A binder for this site on a bacterial thioredoxin domain-containing protein has a mixed surface to cover. Tryptophans and a methionine project from loops, beside helical stretches bearing prolines, small aliphatic side chains and a few charges. The chemical problem is to shield the nonpolar parts from water without stranding the polar groups among them.

Target sequence: MIPDYTESNFAGIEHGNGVAVIRFHAPWCEPCRRSEHLFDEAVTLFPAAVRAGKVNVMQAPVLAAKYAVWGLPVVLIFKDGREFARISGPQTASVFGEAVHDALL

The starting design is an 89-residue minibinder with two helices: DDDDDDEEFEREFERFAEEFFEEHFGAMYLAIKLVVRELFGNDDDDDDDDEELEEEAERKFRRFIRGNFKDMMSYMRREFRRRWRRRRR

Folding the sequences together gives this model.
């Protein structure tokens, strides 16, 4: 199960170590709805140490503003609490996997 | 007049959309203002910064609207049409 984050529980991502992969989405975002399964599939293939999460920008507008998420969907990859990479738009599982691999190096 | 709902639908949809935008865009605009103050908060003098902060917040908010408006309008129209059909039964 991929956890949902808001401002109230995101501190572990921003102050933690290792790699975290965070998808920003919204209920009105049609590309988000069409591509959610691709992200969910990719998450099942990540190494166990990699954390995954989702942020609904309507529930967490401050996180969306903080990370300059103006278009959706966007996947942010954090390394040691800092933004390492960002992947805009619908993407395949292999794109996420390659980005995670790069972050783990 | 009861046979043609198109004009009434559009009037009521505009009202629905306006309320939706006020609530949800308001929250996003306030979030953007908060973050913009944090990004520029290394400045001790707040008086001169208020206008600059408002302009920056408005630019970011317009970028958010531009990137999402079409999807939000489509979403609102679908949600409103569901409510409209229930009301007509």
């Amino acid at each position: 199960m991929i956890p949902d984050y808001t401002e109230s529980n995101f501190a572990g991502i921003e102050h933690g170590n290792g790699v975290a992969v965070i998808r920003f989405h919204a209920p009105w975002c049609e590309p988000c709805r069409r591509s959610e399964h691709l992200f969910d599939e990719a998450v099942t293939l990540f190494p166990a140490a990699v954390r995954a999460g989702k942020v609904n920008v309507m529930q967490a507008p401050v996180l969306a503003a903080k990370y300059a998420v103006w278009g959706l969907p966007v996947v942010l990859i954090f390394k040691d609490g800092r933004e390492f990479a960002r992947i805009s738009g619908p993407q395949t599982a292999s794109v996420f996997g390659e980005a995670v691999h790069d972050a783990l190096l | 007049d009861d046979d043609d709902d198109d004009e009434e639908f559009e009037r009521e949809f505009e009202r629905f959309a306006e309320e939706f935008f006020e609530e949800h865009f308001g929250a996003m605009y306030l979030a953007i203002k908060l973050v913009v103050r944090e990004l520029f908060g290394n400045d001790d003098d707040d008086d001169d910064d208020d206008e600059e902060l408002e302009e920056e917040a408005e630019r970011k908010f317009r970028r958010f609207i531009r990137g999402n408006f079409k999807d939000m309008m489509s979403y609102m129209r679908r949600e409103f049409r569901r409510r409209w059909r229930r009301r007509r039964r």

All structures and changes in binding described here are computed by a model, not measured. Each variant is made from, and compared with, the best design so far, called the template.

## Variant 1: V35->I + N68->L + R78->Y

With V35->I + N68->L + R78->Y, predicted binding is far weaker. In the template, V35 on helix 1 rests against target A65 and K66. On helix 2, N68 hydrogen-bonds to the backbone of target W70, and R78 lies near the like charge of target R33. The variant has no reliable docked position. Leucine cannot make the side-chain hydrogen bond and isoleucine may crowd its neighbors, which could outweigh any relief of charge repulsion, but the effects cannot be separated.

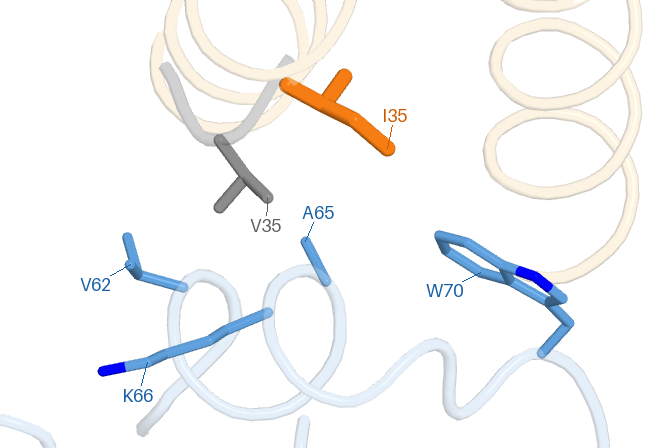
V35->I, with the variant laid onto the template's pose, showing the old side chain in gray, the new one in orange and target V62, A65, K66 and W70 in blue. In every panel, a dashed line is a polar contact in that particular model; the description keeps to bonds found in a majority of the models.

## Variant 2: I32->T + F64->A + D71->N

The combination I32->T + F64->A + D71->N ranks far worse. All three original residues touch the target's tryptophans: I32 on helix 1 meets W70, while on helix 2, F64 spans W28 and W70 and D71 meets W28. After the swaps, the model cannot place the binder with confidence. Threonine adds polarity and alanine removes a whole ring, so lost hydrophobic cover is a plausible cause, though no swap is tested alone.

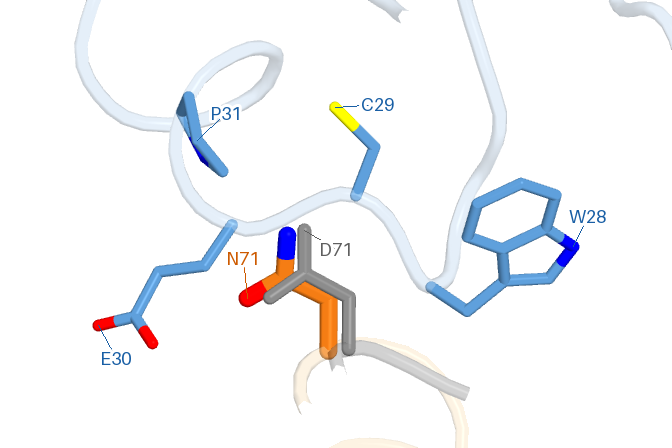
D71->N beside target W28, C29, E30 and P31.

## Variant 3: M28->F

M28->F underperforms in silico by a wide margin. The binder's methionine, on helix 1, lies against target P61, and phenylalanine reaches target V57 and A64 as well. These added contacts do not explain the loss. One possibility is that a flexible chain settles into this patch more comfortably than a rigid ring, even though the ring touches more of it.

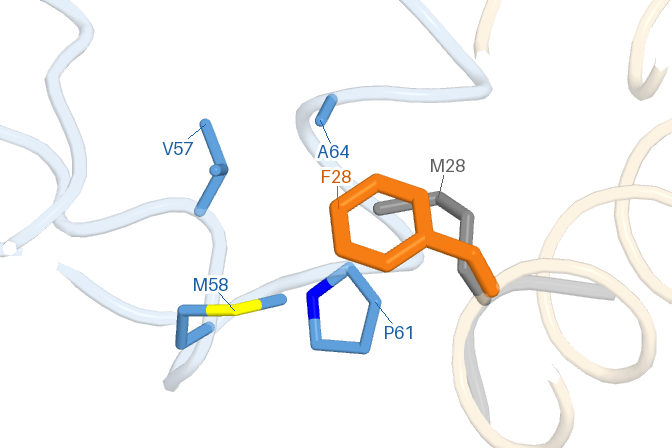
M28->F among target V57, M58, P61 and A64.

## Variant 4: I32->L

The I32->L variant is predicted to bind much more weakly. Isoleucine contacts target W70 in the template, whereas with leucine no dependable complex emerges. The two side chains have the same size and similar hydrophobicity, which points to shape: branching next to the backbone may put isoleucine's carbons where the indole ring, or the binder's own core, needs them.

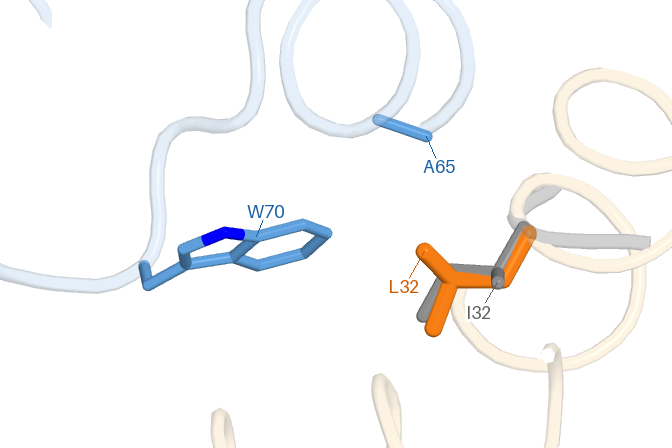
I32->L near target A65 and W70.

## Variant 5: A31->L

After A31->L, the design ranks far below the template. The alanine's methyl group, on helix 1, sits against target P61 and V62, and the leucine variant cannot be docked convincingly. The helix probably approaches the target too closely here to make room for a larger side chain.

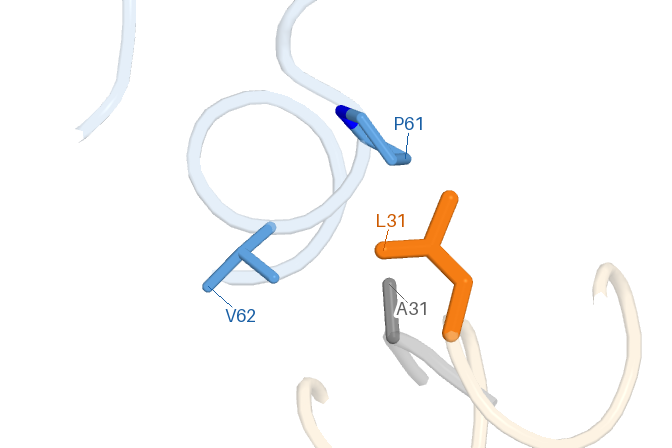
A31->L, with the variant laid onto the template's pose, beside target P61 and V62.

## Variant 6: K60->R + R63->Q + F64->L

Predicted binding is much weaker for K60->R + R63->Q + F64->L. These helix 2 positions all touch target W70 in the template. Arginine at 60 keeps that contact, but glutamine at 63 only grazes it. Leucine at 64 still meets target W70 while losing target W28. Thinner coverage of the tryptophans is a likely explanation, although this variant cannot apportion the loss.

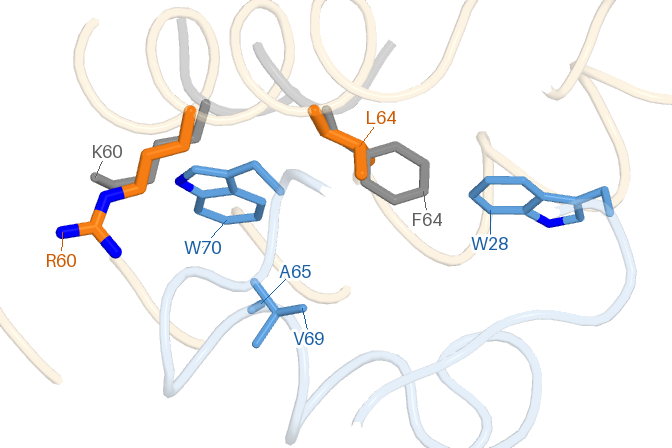
F64->L and K60->R with target W28, A65, V69 and W70.

## Variant 7: F64->L

On its own, F64->L also ranks far worse. Phenylalanine bridges target W28 and W70, and with leucine the binder's placement becomes uncertain. This swap is therefore sufficient for a large loss without its two previous companions. Leucine is hydrophobic, but it seems to lack the reach and flat face that let an aromatic ring engage both indoles.

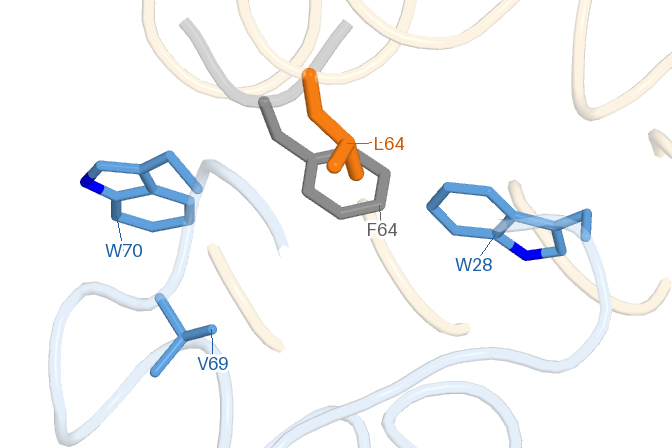
F64->L beside target W28, V69 and W70.

## Variant 8: G67->N

The G67->N variant is predicted to bind more tightly. Glycine at this helix 2 position hardly reaches target W70. Asparagine lies against target W70 and G71 and forms a hydrogen bond to the W70 backbone. The gain plausibly comes from giving an exposed loop backbone a polar partner, and replacing glycine may also steady the helix. This variant becomes the template.

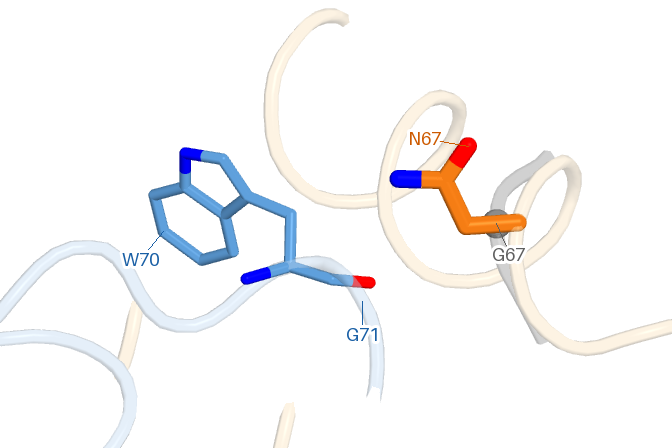
G67->N next to target W70 and G71.

## Variant 9: Y75->W

Y75->W leaves predicted binding about the same. Like tyrosine, tryptophan at this helix 2 position covers target P27 and W28, and it adds a hydrogen bond to the P27 backbone. Elsewhere, binder F20 gains contact with target M58, and binder R78 forms a salt bridge with target E30. Why these additions bring no clear benefit is not evident from the contacts. Either ring appears acceptable, and the template keeps tyrosine.

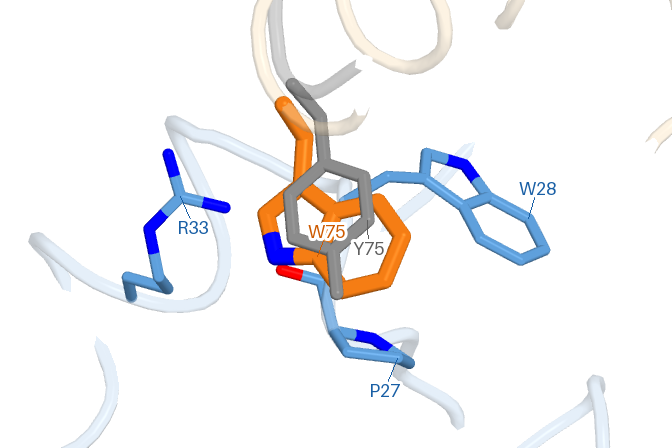
Y75->W with target P27, W28 and R33.

## Variant 10: D43->A

With D43->A, the design ranks about level with the template. The position lies in the loop between the binder's helices, and neither residue makes a lasting contact with the target. That probably explains why removing the charge matters little. The swap is not retained.

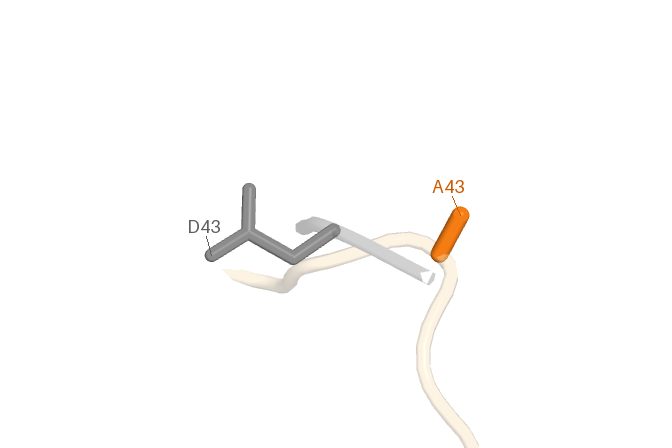
D43->A, with no target residue close enough to be drawn.

## Variant 11: R62->A + D71->N + Y75->W

R62->A + D71->N + Y75->W performs much like the template in silico. Binder position 62, on helix 2, has no steady contact before or after. In the current template, D71 touches target W28 and hydrogen-bonds to the backbone of target E30, whereas asparagine only brushes those residues and target P31. Binder W75 again bonds to the backbone of target P27, and binder R78 again pairs with target E30. Gains and losses may cancel, or each may be small. None of the swaps is carried forward.

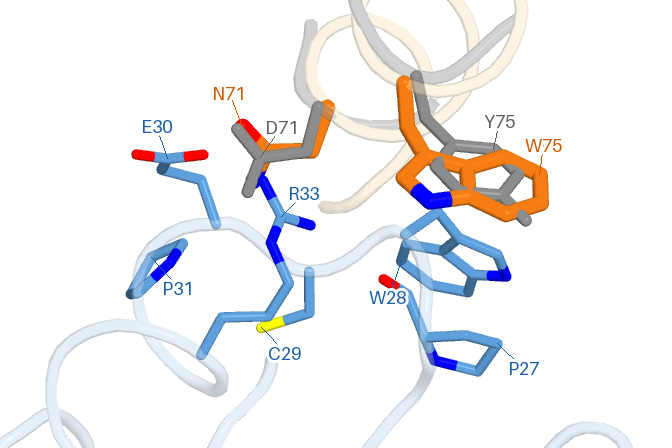
Y75->W and D71->N with target P27, W28, E30, P31 and R33.

## Variant 12: A31->G + I32->V + F64->M

For A31->G + I32->V + F64->M, predicted binding is far weaker. The template sets A31 against target P61 and V62, I32 against target W70, and F64 against both target tryptophans. The variant yields no trustworthy arrangement of the two proteins. Every swap trims a nonpolar side chain, and glycine may also loosen helix 1, so an underfilled interface is a reasonable inference for the set as a whole.

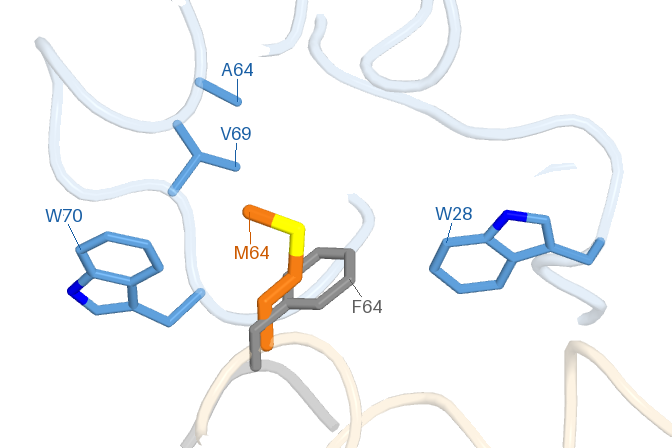
F64->M among target W28, A64, V69 and W70.

## Variant 13: V35->K

V35->K greatly underperforms in silico. Valine contacts target A65 and K66, but with lysine the model finds no convincing way to seat the binder. A long, positively charged side chain may be repelled by target K66 and would be costly to shield from water. A compact nonpolar residue seems better suited, although isoleucine, tried only alongside other swaps, remains untested in isolation.

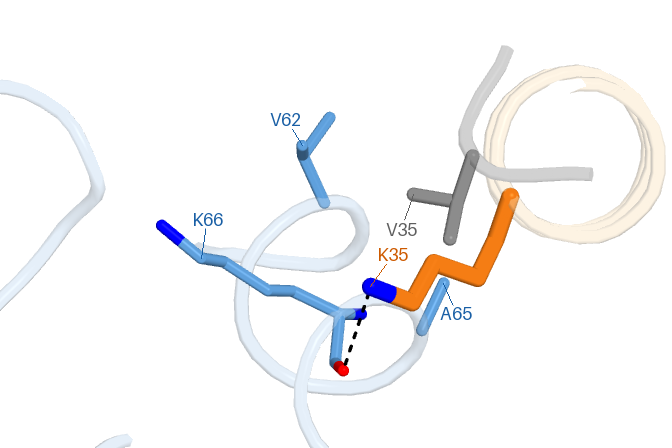
V35->K near target V62, A65 and K66.

## Variant 14: E18->R + F25->M + D71->N

Predicted binding is stronger with E18->R + F25->M + D71->N. On helix 1, position 18 has no steady target contact in either form, while methionine at 25 reaches target M58, which phenylalanine does not consistently touch. Binder position 71 gives up its contact with target W28 and its bond to the backbone of target E30, and rests on target P31 instead. Binder R78 gains a salt bridge with target E30.

The new methionine contact may help, as may removing a negative charge near the target's glutamate. No single swap can take the credit, especially since D71->N and the same salt bridge occur in variant 11 without a net gain. All three swaps enter the template.

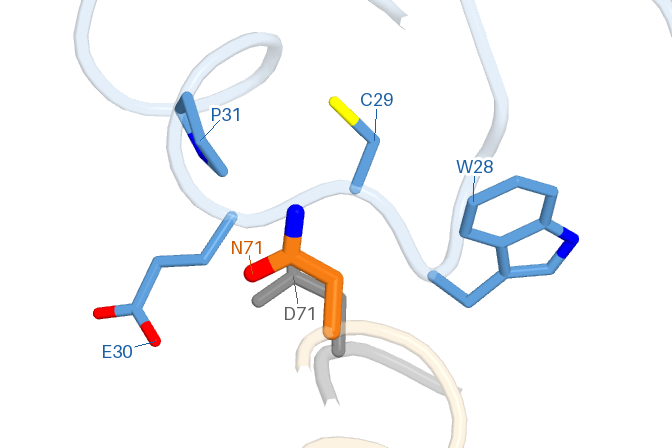
D71->N alongside target W28, C29, E30 and P31.

## Variant 15: R86->A

R86->A makes no appreciable difference to predicted binding. Near the end of helix 2, neither arginine nor alanine holds a contact with the target, so this charge appears dispensable for the interface. The template stays as it is.

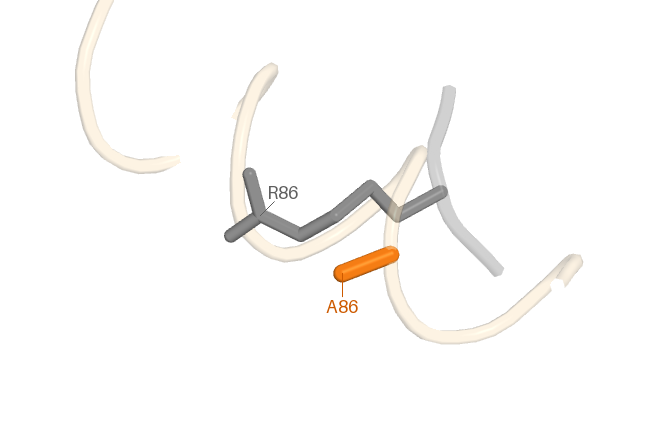
R86->A, with no target residue near enough to show.

## Variant 16: R63->E

The R63->E variant ranks about the same as the template. Glutamate lies against target W70, as arginine does. Nearby, binder N67 loses its hydrogen bond to the target W70 backbone and gains contact with target G71. Tolerance of a charge reversal suggests that position 63 touches the ring mainly through its methylene groups. The result also cautions against crediting the benefit of N67 wholly to its hydrogen bond. Arginine is kept.

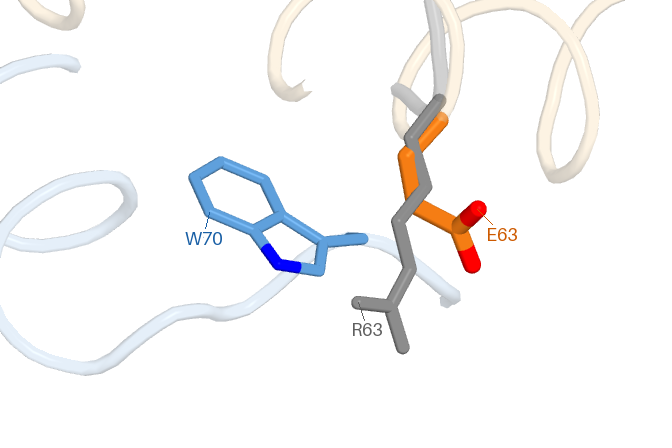
R63->E against target W70.

## Variant 17: F40->R

After F40->R, predicted binding is essentially unchanged. Exchanging an aromatic ring for a charged group is a large chemical step, but neither residue at this helix 1 position engages the target steadily, which probably accounts for the tolerance. The swap is not adopted.

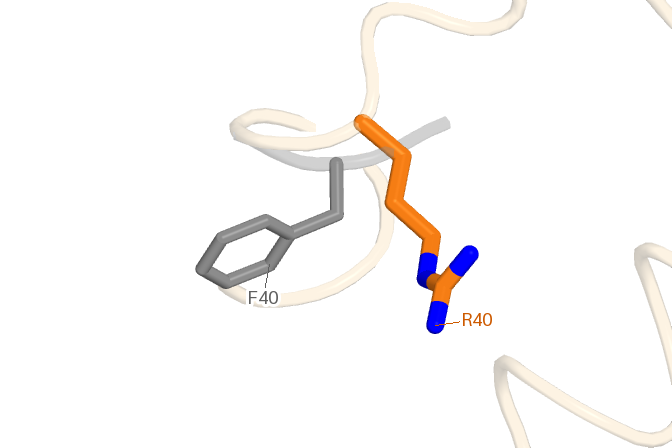
F40->R, with no target residue within drawing range.

## The final design

The best design overall is variant 14, which carries E18->R + F25->M + G67->N + D71->N relative to the start. It outperforms the starting design in silico, and its interface is predicted with confidence.

Final sequence: DDDDDDEEFEREFERFAREFFEEHMGAMYLAIKLVVRELFGNDDDDDDDDEELEEEAERKFRRFIRNNFKNMMSYMRREFRRRWRRRRR

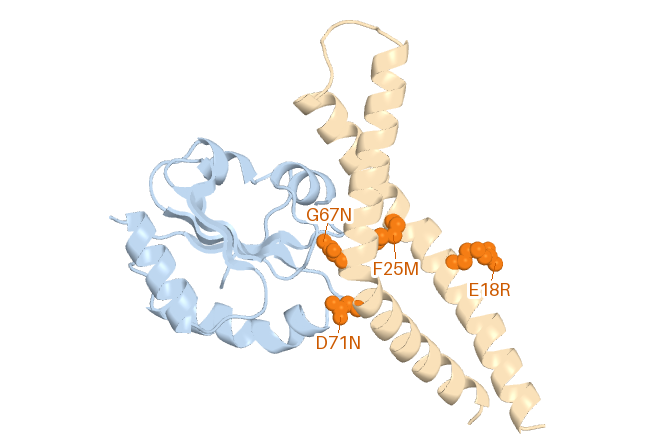
The whole final complex, with the target in pale blue, the binder in pale orange and the side chains that differ from the start as orange spheres.

## What this target wants from a binder

The predictions favor closely fitted nonpolar cover for target W28 and W70. Binder position 64 does best with phenylalanine, which spans both rings, and position 32 with isoleucine; leucine alone at either brings a large predicted loss. Binder K60, R63, M72 and Y75 complete the cover, with glutamate tolerated at 63 and tryptophan at 75.

Along the target helix from P61 to K66, the predictions favor a flexible methionine at binder position 28, a small alanine at 31 and a compact, uncharged valine at 35, with L34 alongside. Around this core, they favor asparagine over glycine at 67, where it joins binder N68 in bonding to the backbone of target W70. Binder M25 against target M58, N71 against target P31 and R78 paired with target E30 belong to the best design, though their separate contributions are unknown.

The changes to avoid, according to the model, are added bulk at binder positions 28 and 31, lysine at 35, and trimming or reshaping the side chains at 32 and 64. Positions 40, 43 and 86 lack steady target contacts and accept the swaps tried with no clear predicted gain or loss.